The target is a DUF721 domain-containing protein from a Saprospirales bacterium.

Target sequence: MMFKKSNEQKLGDILKQFSSKRKIKPGYDQYRVKKWWHENMGGMINEQTSGIYLKHKALYISVSSASLRSELNMSRDALREKINRELDGEVVEKIIVR

Starting binder sequence: SEELTEEDRLLLEKVEEAKELIPYLREAGIRGSRRQFKRDLRRFLRENGPSMSSRVIRALRDVISQ

The predicted pose of the binder on its target:
Amino acid sequence: MMFKKSNEQKLGDILKQFSSKRKIKPGYDQYRVKKWWHENMGGMINEQTSGIYLKHKALYISVSSASLRSELNMSRDALREKINRELDGEVVEKIIVR
Amino acid sequence: SEELTEEDRLLLEKVEEAKELIPYLREAGIRGSRRQFKRDLRRFLRENGPSMSSRVIRALRDVISQ
Repeated sequence: MMFKKSNEQKLGDILKQFSSKRKIKPGYDQYRVKKWWHENMGGMINEQTSGIYLKHKALYISVSSASLRSELNMSRDALREKINRELDGEVVEKIIVR
Repeated sequence: SEELTEEDRLLLEKVEEAKELIPYLREAGIRGSRRQFKRDLRRFLRENGPSMSSRVIRALRDVISQ
């Protein structure tokens, strides 16, 4: 089975083909990053996050807590790498915390 | 009682992703992309349906009919 694609992989390839189209990718990437944030950062961080948006591969994160802002600023590169790895692409090039 | 296999769980996650992608295909102004996506999903269902659970088949059919 090392060289045979599973049904999950086959469907994933179809999804990637369409989500990578130039006119689709920006909006879909925005949706995926916002969903990832909601699902992976936990209730406390989500309560302190007032905005998430992706524009021209810059991820803007608006937070209401100075301590969270400081923590995110210290972790920008690690966060970018984790998001890109888990979304299987170069979705985010930089993070701007506000 | 029936349990979801790990393969079924992963496949249902991809089916949900397919459902979420359709609005973006509609909005992109790429002629026929939504129709072509559904055609590719129908082919996938036809070719691989015999090896998928009925729950996965139903979920995928629902996405295609949207």

All structures and binding effects described here are computed predictions, not experimental results.

The binder mutations S54P+Q66M were predicted to be neutral. Neither position, in helix 3 and at the C-terminus respectively, held a steady contact with the target before or after. The starting design remained the running best.

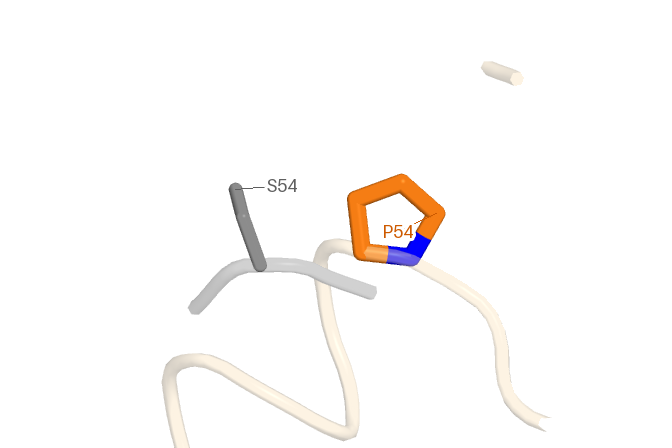
S54P, with no target residue near enough to draw; close-ups show the old side chain in gray, the new in orange and target residues in blue. Throughout, dashed lines are the polar contacts of just the one model drawn; the text goes by what most predictions agree on, which may be fewer bonds.

F37Q+F44I was predicted to diminish binding sharply and was dropped. In helix 2, binder F37 had rested on target I14, L15 and F18, and binder F44 on target N7, K10, L11 and I14. The variant could not be placed reliably. A polar glutamine may suit that hydrophobic patch poorly, though neither mutation was tested alone.

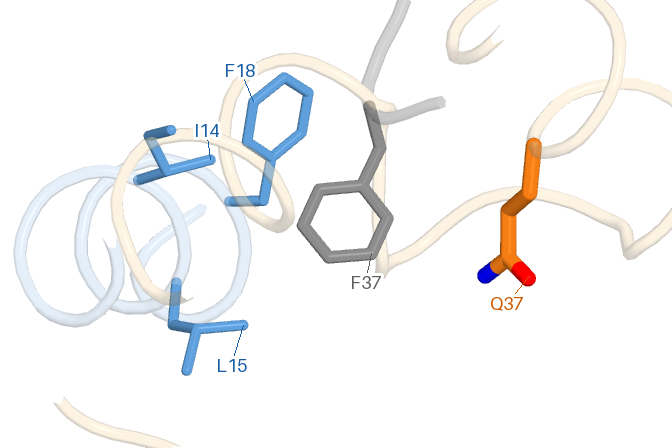
F37Q overlaid on the earlier pose, with target I14, L15 and F18.

With L11R+L21I+S33D, predicted binding was greatly reduced, and no dependable pose emerged. In helix 1, binder L11 had met target N7, E8 and L11, while binder L21 lay against target F18, S19 and Y28. Binder S33 only grazed the target. A bulky charge at 11 or a β-branched residue at 21 could have disrupted the fit. The variant was discarded.

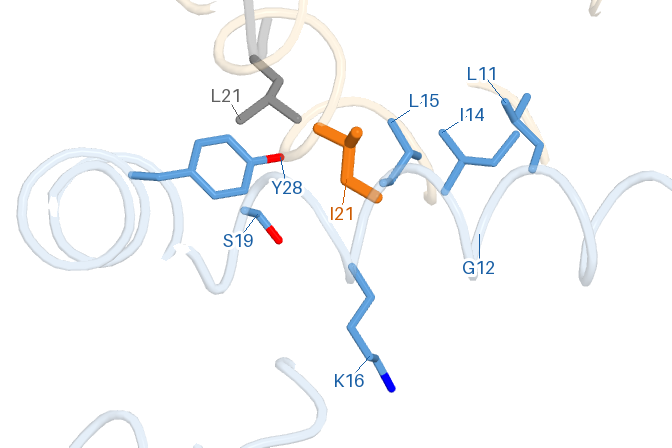
L21I overlaid on the earlier pose, with target residues including L15, S19 and Y28.

K14Q+L25F+M52E was expected to reduce affinity severely and was not kept. Binder K14 had stretched across target E8, L11, G12 and L15, binder L25 had contacted target F18 and I24, and binder M52 was peripheral. The binding mode became uncertain, so crowding by the larger ring at 25 is only one possible cause.

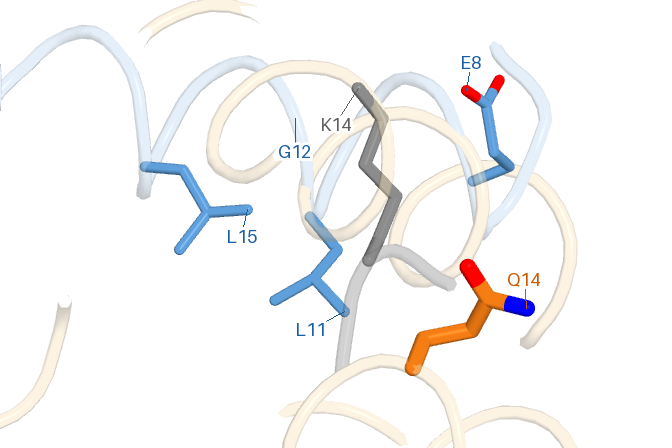
K14Q overlaid on the earlier pose, with target E8, L11, G12 and L15.

L11E+E17D+I30N was predicted to be strongly deleterious, and it too was dropped without a credible pose. It put an acid at binder position 11 near target E8, shortened the side chain lying on target L15, and made polar a loop residue that had touched target K21, K23 and I24. Charge repulsion and lost nonpolar contact are both plausible.

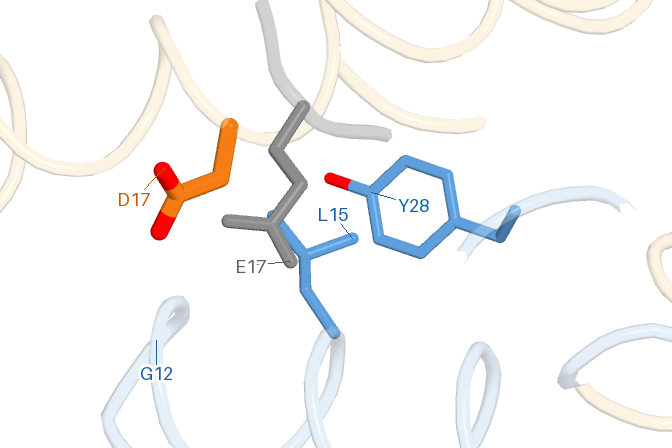
E17D with target G12, L15 and Y28.

For L21N+L25F+N48Y, predicted binding was far weaker, leaving the starting design as the running best. Both binder leucines had covered the surface around target F18, and binder N48 had hydrogen-bonded to target K10. No reliable complex was obtained. Like the earlier changes at 21 and 25, these may have spoiled a close hydrophobic fit.

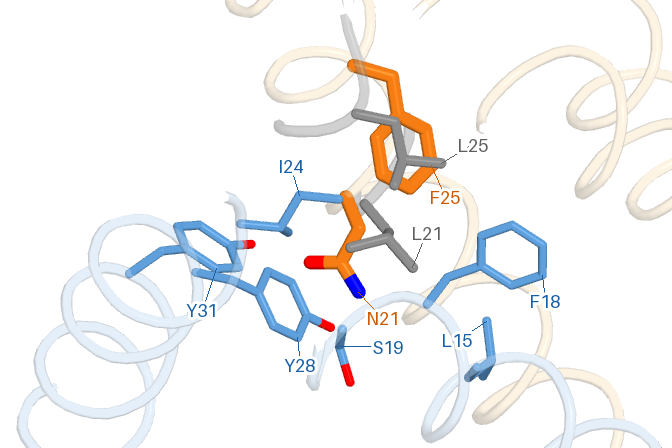
L21N+L25F overlaid on the earlier pose, with target residues including F18, I24 and Y28.

E20T+D40A was predicted to boost binding and became the running best. Binder E20 had formed a hydrogen bond with target Y31 and a salt bridge with target K35; threonine gave these up and nestled against target Y28, Y31 and K35. Binder D40 had pressed on target F18, whereas alanine only brushed target I14 and F18. Removing charge from beside aromatic rings may have helped at either site, even though binder I30 lost its contacts with target K23 and I24.

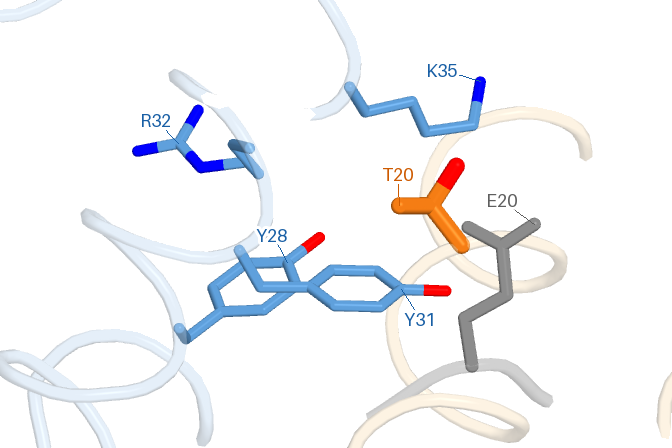
E20T with target Y28, Y31, R32 and K35.

F37Y+L41M left predicted binding essentially unchanged and was not adopted. Tyrosine covered target I14, L15 and F18 as phenylalanine had, suggesting room for the hydroxyl. Methionine, like the leucine before it, made only marginal contact.

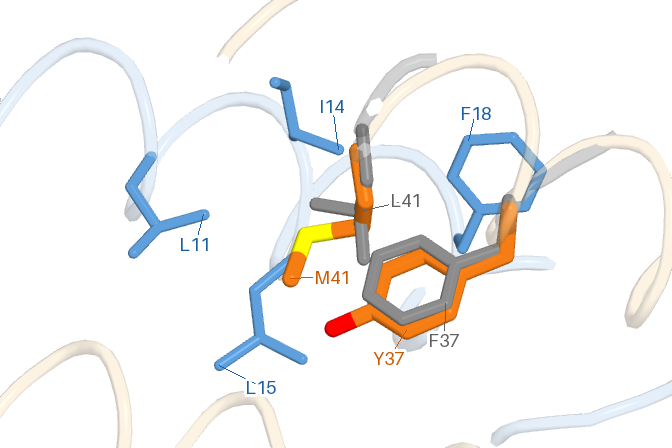
F37Y+L41M with target L11, I14, L15 and F18.

E7I+L10M+A40I was expected to reduce affinity and was set aside. Binder position 7 lost a faint contact with target N7, methionine at 10 stayed on target E8, and isoleucine at 40 sat more fully on target I14 and F18. These contacts do not explain the decline.

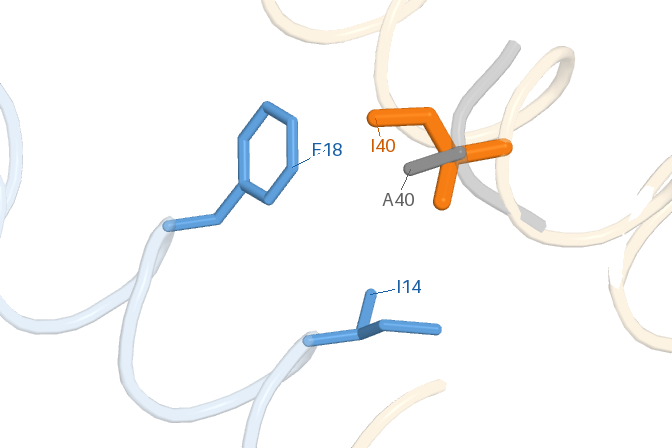
A40I with target I14 and F18.

Predicted binding improved with E13K+F37L, which became the running best. Binder position 13 had no lasting target contact as either residue. Leucine at 37 kept target F18 but gave up the ring's contacts with target I14 and L15. An aromatic side chain thus appeared unnecessary there, but the contacts leave the gain unexplained.

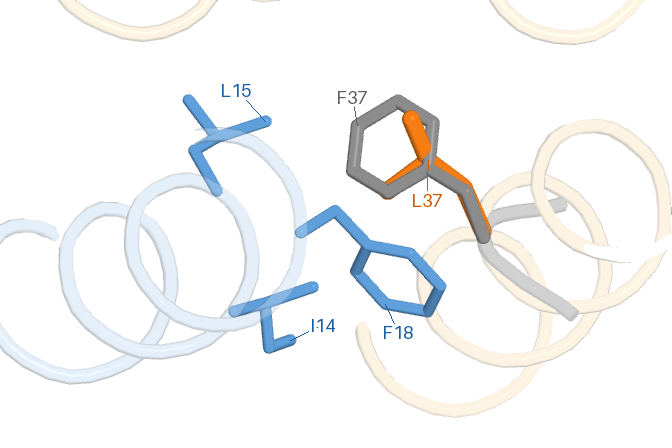
F37L with target I14, L15 and F18.

K14L+E27K+S51Y was predicted to be neutral, so the running best stood. Leucine at 14 lost the lysine's salt bridge to target E8 but kept its nonpolar contacts and reached target L15. Tyrosine at 51 lost the serine's hydrogen bond to target N7, and position 27 still only skimmed target Y31. A new salt bridge between binder K13 and target D88 may have offset the losses.

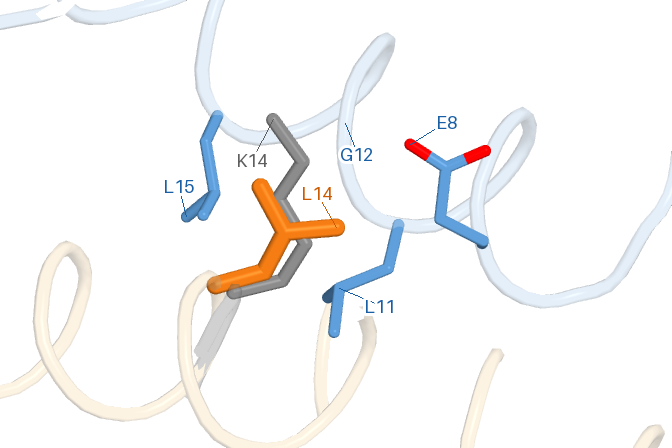
K14L with target E8, L11, G12 and L15.

E7D+L11V was expected to leave affinity about the same and was not retained. Aspartate at 7, where glutamate had scarcely reached the target, hydrogen-bonded to the backbone of target N7 and E8. Valine at 11 still met those residues but fell short of target L11, so the changes may have balanced.

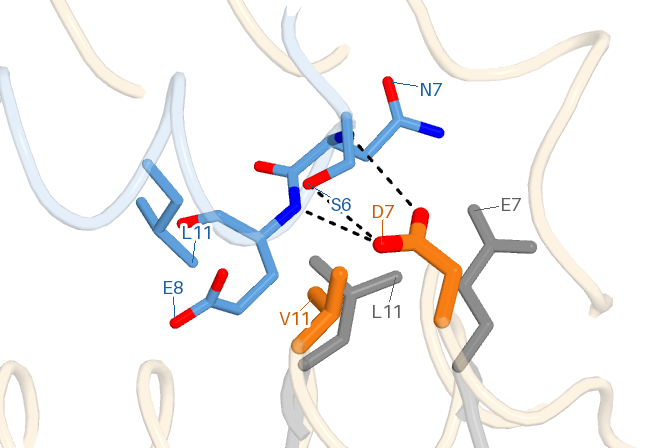
E7D+L11V with target S6, N7, E8 and L11.

K14R+P23T+I57R was expected to enhance affinity and was carried forward as the running best. Arginine preserved the lysine's contacts with target E8, L11 and G12, including the salt bridge to E8. Binder position 23 stayed at the fringe of target Y31, and 57 stayed off the interface. Arginine may pair better with the acid, or removing proline may have relaxed helix 1, but the contacts single out neither.

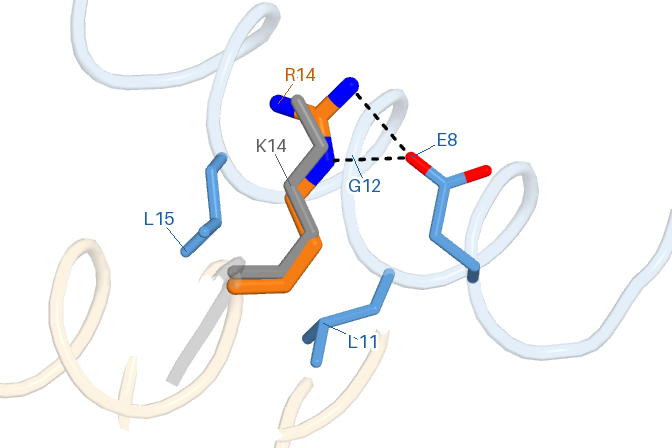
K14R with target E8, L11, G12 and L15.

A40L+F44D was predicted to be neutral and was not taken up. Aspartate at 44 retained target I14 but lost the ring's contacts with target N7, K10 and L11. Leucine at 40 engaged target I14 and F18 more closely than alanine had, perhaps compensating.

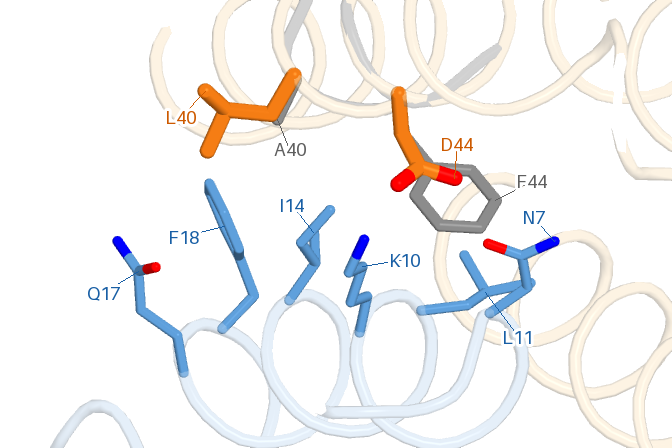
A40L+F44D with target N7, K10, L11, I14, Q17 and F18.

Predicted binding was largely unchanged by T20V+L37Y+L41A, and the running best stayed. Valine met target Y28, Y31 and K35 just as threonine had, suggesting that shape mattered more than the hydroxyl. Tyrosine at 37 regained target I14 and L15, while alanine at 41 lost what little contact leucine had made.

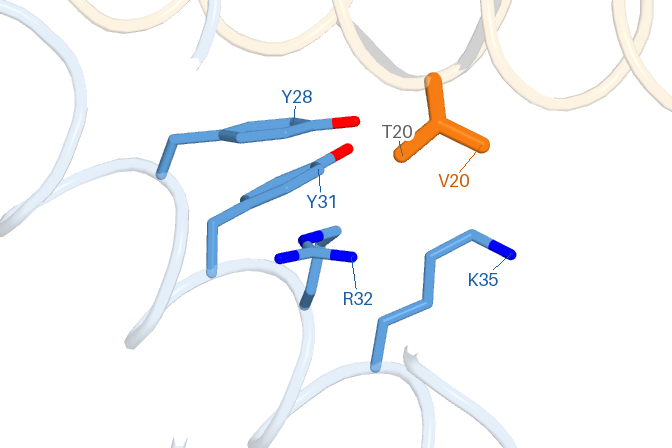
T20V with target Y28, Y31, R32 and K35.

L11F+Y24R was predicted to be highly deleterious and was discarded. Phenylalanine at 11 added target L11 to the leucine's contacts, and arginine at 24 lay along target G27, Y28 and Y31 as tyrosine had. Elsewhere, binder E17 lost target L15 and binder T20 lost target K35. A flexible, charged chain may replace a ring poorly among those aromatics, but the added bulk at 11 could also be responsible.

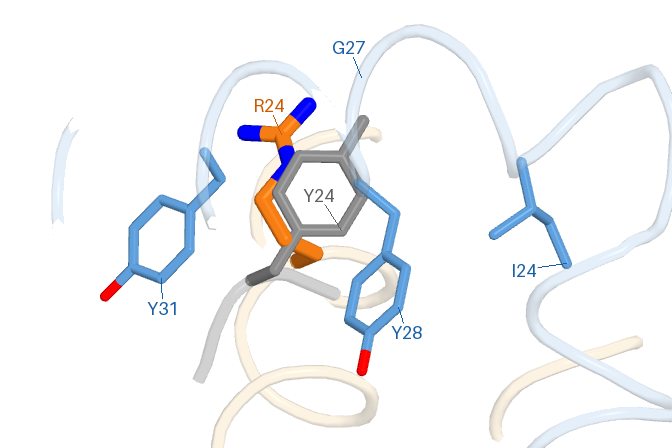
Y24R with target I24, G27, Y28 and Y31.

T23E+F44Y was expected to have little effect on affinity and was not kept. Glutamate at 23 turned a glancing contact with target Y31 into a hydrogen bond. Tyrosine at 44 stayed on target K10, L11 and I14 and hydrogen-bonded to the backbone of target N7. Such bonds may only repay the cost of displacing water.

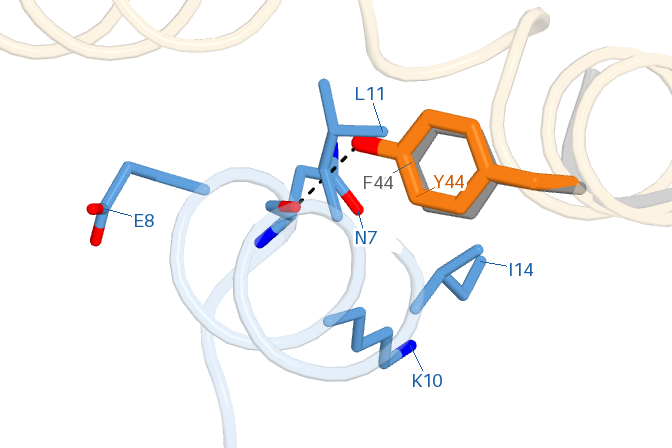
F44Y with target N7, E8, K10, L11 and I14.

L11S+E17K was predicted to be neutral and did not replace the running best. Serine at 11 gave up the leucine's hold on target N7 and E8, only brushing target E8 and L11. Lysine at 17 traded the glutamate's contact with target L15 for a salt bridge with target D88, possibly making up the difference.

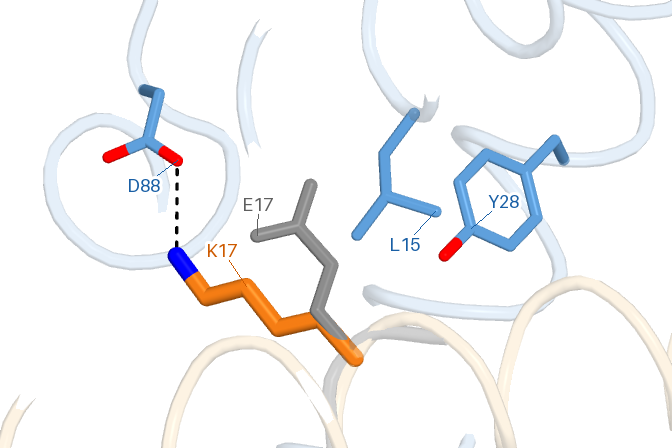
E17K with target L15, Y28 and D88.

The overall best design carried E13K+K14R+E20T+P23T+F37L+D40A+I57R. Its predicted binding was greatly improved over the start, and its interface was modelled with confidence.

Final binder sequence: SEELTEEDRLLLKRVEEAKTLITYLREAGIRGSRRQLKRALRRFLRENGPSMSSRVRRALRDVISQ

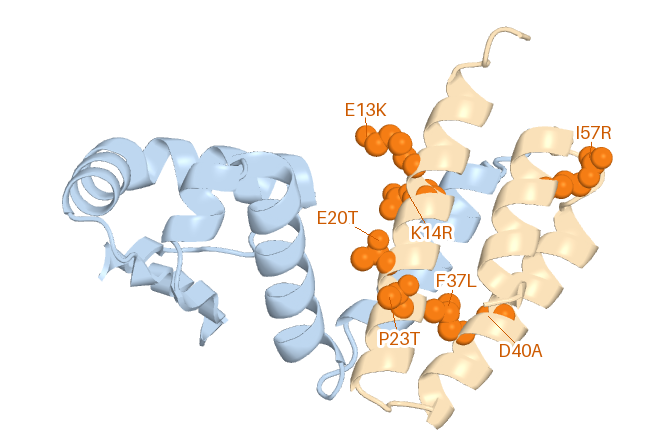
The final complex, with the target in pale blue, the binder in pale orange and side chains that differ from the start as orange spheres.

Overall, the predictions favored a binder that covers target L11, I14, L15, F18, I24, Y28 and Y31 with mostly uncharged side chains. On binder helix 1, that meant threonine or valine at 20, leucine at 21 and 25, and tyrosine at 24. Arginine at 14 could both lie along the target helix and pair with target E8, although leucine was tolerated in place of lysine. On helix 2, the predictions favored leucine or an aromatic residue at 37 and alanine or leucine at 40, near target F18. Phenylalanine or tyrosine at 44 covered the patch around target K10 and L11, though a ring was not essential. Binder N48 and S51 supplied hydrogen bonds to target K10 and N7.

The changes to avoid are those in the variants with the largest predicted losses, notably replacements at binder positions 21, 24 or 25, glutamine at 37, and charged or aromatic residues at 11, where valine and serine were tolerated. Each came with other mutations, so its individual cost remains uncertain. Extra hydrogen bonds and salt bridges at the rim brought no clear predicted gain.